The target is an outer membrane beta-barrel protein from Vibrio.

Target sequence: MNKFKYLTPLLLFFPSFSQASFLVGASIGEQYVDSNNKHIKEKDKISYSGTIGYEFSKYFAIYGELASLGSISIPNQNHYDIKSIGAAVSPQLPLGNIWFFEDNTVYAKLGYHKWDMDINQTKHIYDEDIYWSVGWRSILVGSLYSDLEFSEYKIEKKDYSSLDLSIRELSFGLTYKF

Starting minibinder sequence: SKEEALKILKAIRAFLERLAKKVEKKIKKSKDDDEKEKLIKLYYRLLFNLIIVNIFIYLIAKYIDDDDD

A model of the two together, with the target as the first chain:
Amino acid sequence: MNKFKYLTPLLLFFPSFSQASFLVGASIGEQYVDSNNKHIKEKDKISYSGTIGYEFSKYFAIYGELASLGSISIPNQNHYDIKSIGAAVSPQLPLGNIWFFEDNTVYAKLGYHKWDMDINQTKHIYDEDIYWSVGWRSILVGSLYSDLEFSEYKIEKKDYSSLDLSIRELSFGLTYKF
Amino acid sequence: SKEEALKILKAIRAFLERLAKKVEKKIKKSKDDDEKEKLIKLYYRLLFNLIIVNIFIYLIAKYIDDDDD
């Protein structure tokens, strides 16, 4: 019954994936602020992230992510430290072996993150926004992979209705596939 | 911190360098053409990742005032 492609795969999604893999990764990157407010400046341009993931197939994964997105400053105010927790779905395109690169995958992440700005330890500003990433993952050795990833995290707060801020990030990561 | 990021990246670089040297020795000792080709591909993969790690070390070091204190 070919109509089962909508119902049966969804119902058996988790337990029947024989190629499923658990992923654990970490990355370091450089962040860049994009805002219409010219007074917003990067302060600490270093980002870090920790990632867990579940690869249901070589075409689809989900991720949970914790990130430190560096910090920004605004004149006459102290700096804002930015942290994030998020979840994403990840369509993937396996490319196989290309030259000396093996088990190549180009992937995207599309998700939501809860971000937190800490203003001199006196005030926290919170909200939820979308984020997206595109990346390239290739085997380094054994089950260890390296990642090169570009991401954009939206940060927009209704209480600051004119604030339109994005954090863009280029990162290098290592991912272990179990 | 920026200093911690450089420490981590330099540790990754050292790991990749050690692994590349081990792979190079195995290439020299290999007598099987198929094994040798796989080792050569691994060696180039390690060199590429070393280049990427060095680029990130350069970028981060460029934008950090080294604490000379």

All structures and outcomes here are computational predictions, and none has been measured experimentally.

Step 1 changes the binder by Glu4→Arg + Leu19→Ala + Arg45→Phe + Phe56→Met and scores far below the parent sequence, here the starting design. In the parent, Arg45 on helix 2 forms a salt bridge with target Glu102 and hydrogen bonds to the backbone of target Phe100, Ile139 and Leu140. A phenylalanine side chain can do neither. Alanine also shortens the side chain that meets target Val141. The variant cannot be placed reliably on the target, so these explanations are inferred from the parent's contacts.

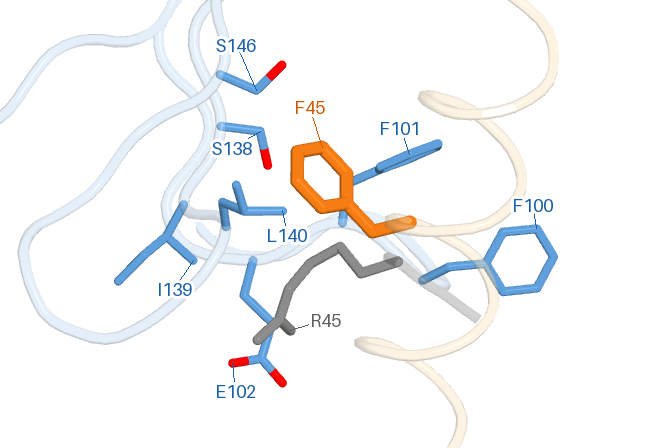
Arg45→Phe near target Phe100, Glu102, Ile139 and Leu140, with the old side chain gray, the new one orange and target residues blue. These views use one predicted model apiece and draw its polar contacts as dashes; the text counts only contacts that most of the models share.

Step 2, Lys41→Glu + Arg45→His + Asn49→Thr + Ile60→Lys, scores far below the parent and has no dependable binding mode. Histidine is shorter than arginine and mostly uncharged, and threonine may not reach target Ser146, the hydrogen-bond partner of Asn49. Lys60 also brings a charge to a greasy contact with target Ile46.

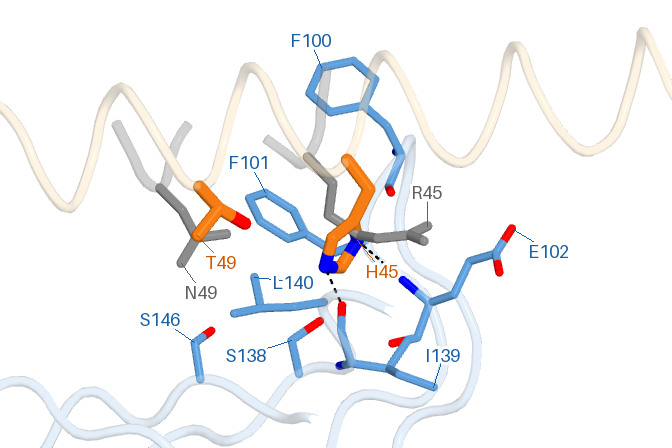
Arg45→His + Asn49→Thr near target Glu102, Leu140 and Ser146.

In step 3, Leu42→Tyr + Leu46→Met + Ile60→Leu + Tyr63→Leu scores far below the parent, with no trustworthy placement. The old residues at 42 and 46 lie by target Leu140, while Ile60 meets target Ile46 and Tyr63 meets target Glu30. These fairly mild substitutions may alter the fit, but the contacts give no clear explanation.

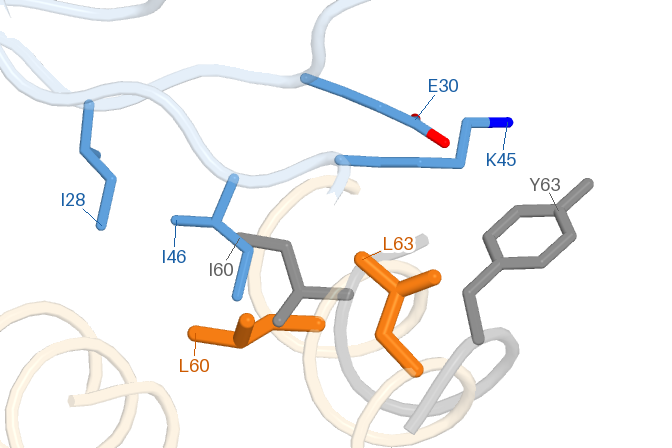
Tyr63→Leu + Ile60→Leu near target Glu30, Lys45 and Ile46.

Step 4 tries Leu16→Arg + Arg45→Gln + Phe56→His + Tyr63→Ser, which scores far below the parent. The model finds no convincing complex. Glutamine can hydrogen bond but cannot keep the salt bridge to target Glu102. Polar groups also replace Leu16, which rests on target Leu140, and Phe56, which covers target Leu148, Leu170 and Phe172. Burying them would probably cost more than it returns.

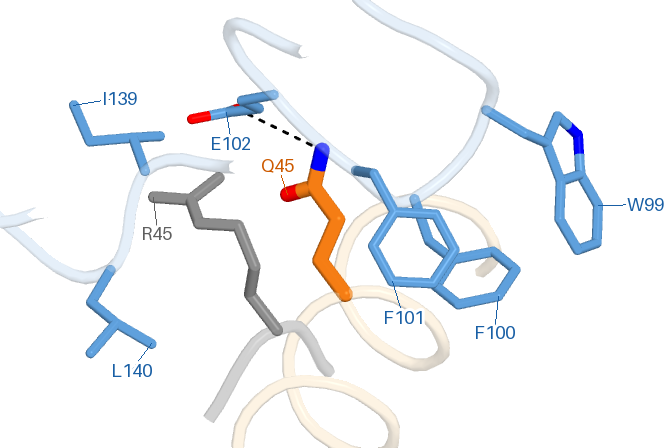
Arg45→Gln near target Phe100, Phe101 and Glu102.

With Ser1→Phe + Phe48→Trp + Ile52→Trp + Ile60→Trp, step 5 scores far below the parent, and its position on the target is uncertain. In the parent, binder residues 48, 52 and 60 already meet target Phe101, Phe172 and Ile46, respectively. Tryptophans along that face of helix 2 may be too bulky to let it settle.

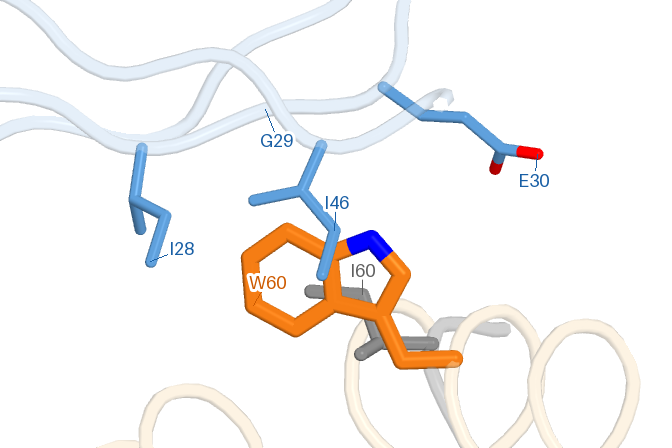
Ile60→Trp near target Ile28, Glu30 and Ile46.

Step 6, Lys2→Glu + Ile8→Thr + Phe56→Leu + Ile64→Leu, scores far below the parent and yields no reliable complex. Threonine makes the helix 1 contact with target Ile28 more polar. Leucine keeps position 56 hydrophobic, but may cover the target's strands less well than a flat ring does.

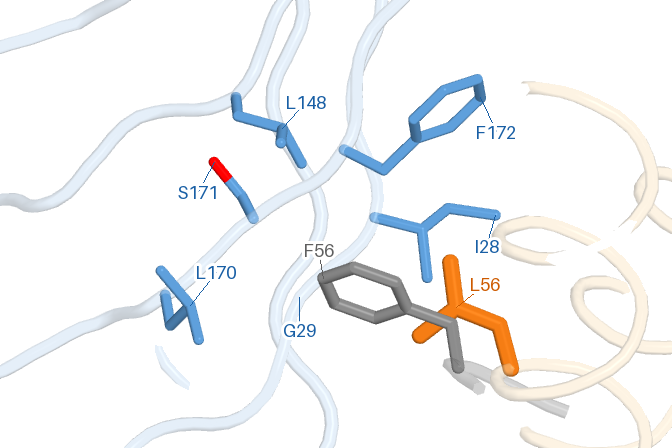
Phe56→Leu near target Leu148, Leu170 and Phe172.

Next, step 7 combines Lys2→Met + Ala5→Leu + Tyr44→Trp + Arg45→Asn and scores far below the parent. No binding mode stands out. Asparagine lacks the reach and charge that Arg45 uses at target Glu102. Larger side chains might also crowd target Ile46 and Tyr48, next to binder position 5, and target Phe100, next to position 44.

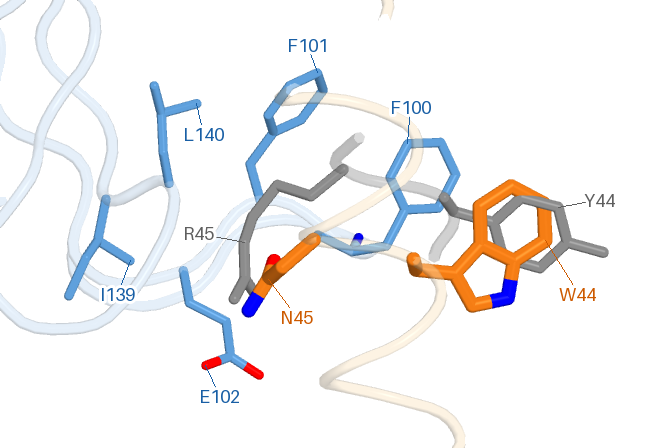
Arg45→Asn + Tyr44→Trp near target Phe100, Phe101 and Glu102.

Step 8 introduces Ile8→Val + Leu19→Tyr + Phe48→Thr + Phe56→Val, scoring far below the parent without a credible placement. The parent's Phe48 lies against target Phe101 and Trp136, and Phe56 spans the patch around target Leu170. Small, beta-branched replacements offer less surface and are less favorable in a helix, either of which could contribute.

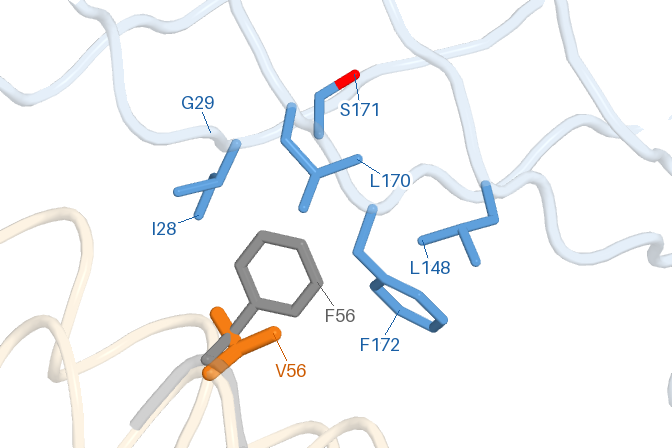
Phe56→Val near target Leu148, Leu170 and Phe172, with the variant overlaid on the parent's pose.

For step 9, Arg45→Asn + Leu46→Asn + Phe48→Val + Phe56→Arg scores far below the parent, and the complex is again poorly defined. Helix 2 gives up its salt-bridging arginine, the leucine facing target Leu140 and both interface phenylalanines. With so much removed together, no single change can be blamed.

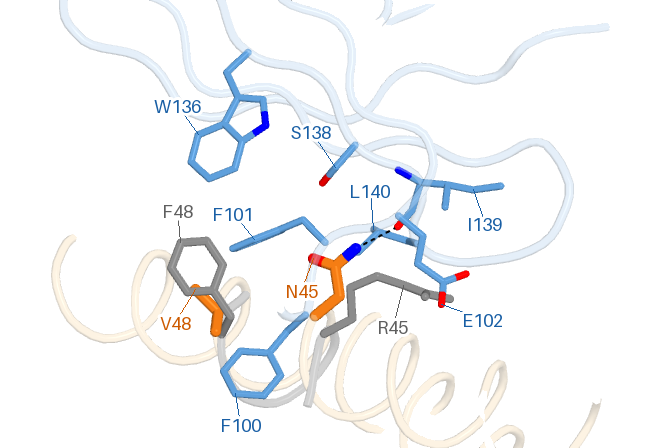
Arg45→Asn + Phe48→Val near target Phe101, Glu102 and Trp136.

Step 10 is Lys2→Ala + Ser30→Thr + Arg45→Tyr + Asn49→Gly. It scores far below the parent and cannot be positioned with confidence. Tyrosine has no positive charge for target Glu102, while glycine has no side chain for target Ser146 and tends to loosen a helix. These losses seem likelier causes than the change at Ser30, a loop residue with no consistent target contact.

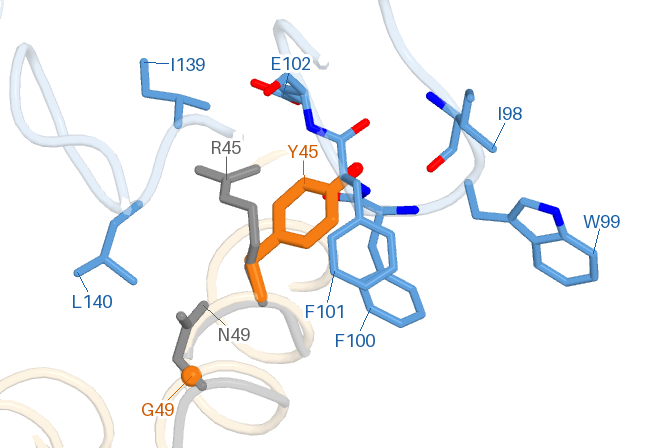
Arg45→Tyr + Asn49→Gly near target Phe100, Glu102 and Leu140, with the variant superimposed on the parent's pose.

Step 11, Tyr44→Phe + Leu46→Phe + Asn49→His + Tyr63→Gln, scores above the parent. His49 keeps the hydrogen bond to target Ser146 and the contact with Leu140, and its ring adds a contact with target Phe101. Phe44 still meets target Phe100, and Phe46 still meets target Leu140. Where Tyr63 simply leaned on target Glu30, Gln63 hydrogen bonds to it and also touches target Lys45.

Elsewhere, binder Ile12 gains target Phe172 and binder Phe48 gains target Phe100, although helix 1 loses contacts with target Ile28, Ile46 and Val141. The benefit plausibly comes from adding aromatic contact while preserving polar bonds, but it belongs to the group as a whole. All four changes enter the parent sequence.

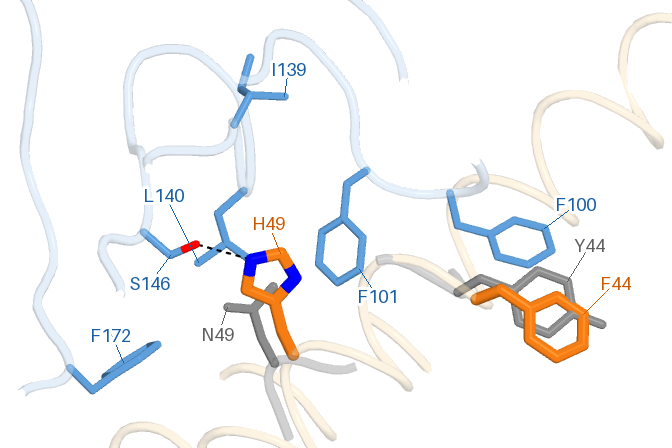
Asn49→His + Tyr44→Phe near target Phe100, Phe101, Leu140 and Ser146.

Step 12 applies Leu16→Pro + Phe48→Gln + Ile52→Asn + Ile60→Pro and scores far below this new parent, with no reliable placement. Proline lacks the backbone NH that a helix needs, and here one lands in each helix. Polar amides also replace Phe48, which sits against target Trp99, Phe100 and Phe101, and Ile52, which meets target Phe172. Both fold and interface probably suffer.

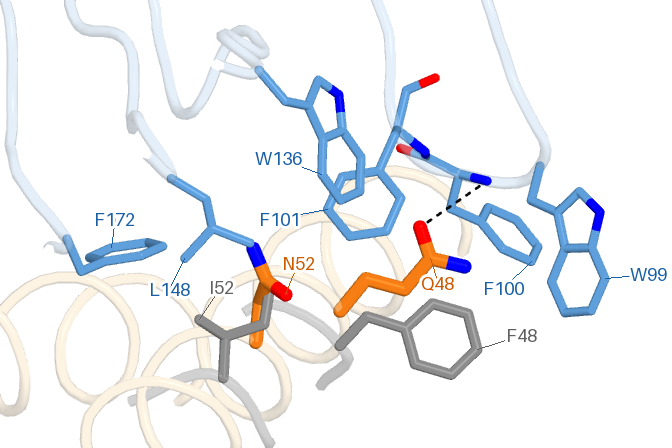
Phe48→Gln + Ile52→Asn near target Trp99, Phe100, Phe101 and Phe172.

In step 13, Lys2→Ala + Leu16→Ile + Ile52→Val + Lys62→Arg scores above the parent. Ala2 and Ile16 keep their predecessors' contacts with target Ile46 and Leu140. Val52 touches target Phe101 as well as Phe172, while Arg62, like the lysine, has no lasting partner on the target. Binder Leu19 regains target Val141, and Ala5 trades its hold on target Tyr48 for Ile46. A small resettling of the helices may explain the gain. These four changes are carried forward too.

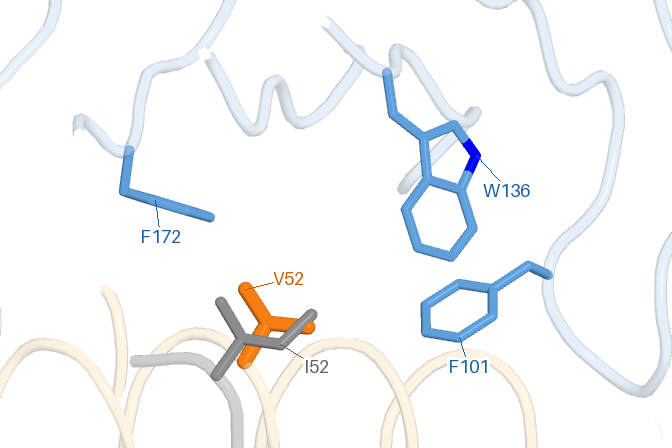
Ile52→Val near target Phe101, Trp136 and Phe172.

Step 14, Val52→Ile + Tyr58→Lys + Leu59→Ile + Arg62→Lys, scores about level with the parent, which is kept. The restored Ile52 touches target Phe101 and Phe172 just as valine does. Ile59 meets target Glu30, which leucine only grazed, and positions 58 and 62 remain without steady partners. Undoing two of the previous changes at no evident cost suggests that neither was essential, although the accompanying changes could mask an effect.

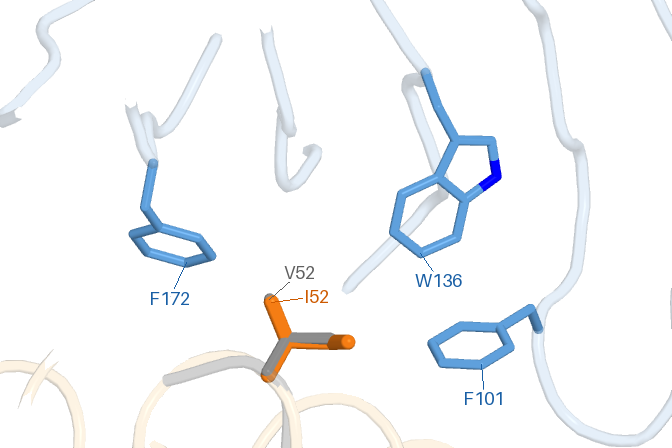
Val52→Ile near target Phe101, Trp136 and Phe172.

Step 15 makes Phe15→Trp + Lys41→Tyr + Phe46→Tyr + His49→Val and scores far below the parent. Trp15 gains firmer contact with target Leu140, Val141 and Leu144, Tyr41 reaches target Trp99 and Phe100, and binder Arg62 forms a salt bridge with target Glu30. However, Val49 loses histidine's hydrogen bonds to target Ser146 and the Ile139 backbone, along with its contact with Phe101. Tyr46 loses target Val141, and binder Ile12 leaves target Phe172 and Leu174. The losses apparently outweigh the added contacts, and the parent is kept.

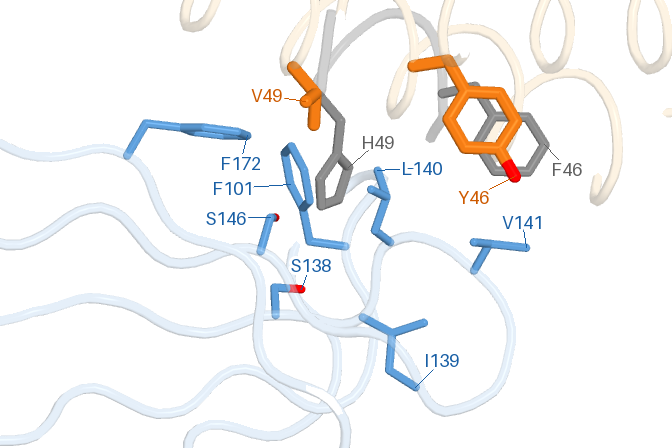
His49→Val + Phe46→Tyr near target Phe101, Ile139, Leu140, Val141 and Ser146.

The best design is the step 13 sequence, which includes the step 11 changes. It scores far above the starting design, and its interface is predicted with confidence.

Final sequence: SAEEALKILKAIRAFIERLAKKVEKKIKKSKDDDEKEKLIKLYFRFLFHLIVVNIFIYLIARQIDDDDD

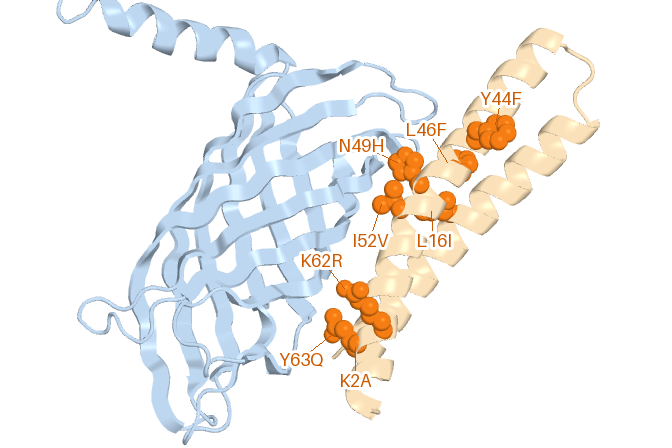
The whole final complex, with the target pale blue, the binder pale orange and side chains that differ from the start as orange spheres.

For this target, the predictions favor a hydrophobic helical face with a few well-placed polar side chains. On helix 2, they favor arginine at 45 for target Glu102 and the Leu140 backbone, and histidine at 49 for target Ser146, Phe101 and the Ile139 backbone. Phenylalanines suit positions 44 and 48 against the target's aromatic loop, 46 against Leu140 and Val141, and 56 against Leu148, Leu170 and Phe172. Valine or isoleucine fits at 52, with valine at 53, isoleucine at 60 and glutamine at 63 beside target Glu30. Helix 1 contributes alanines at 2 and 5 and aliphatic side chains at 8, 12, 16 and 19.

The predictions argue against replacing Arg45, Phe48, Phe56 or Ile60, removing the hydrogen-bonding group at 49, or putting prolines in the helices and polar groups on the hydrophobic patches. Extra bulk is no guarantee of a gain. Because every step changes several residues, these preferences are inferred from combinations.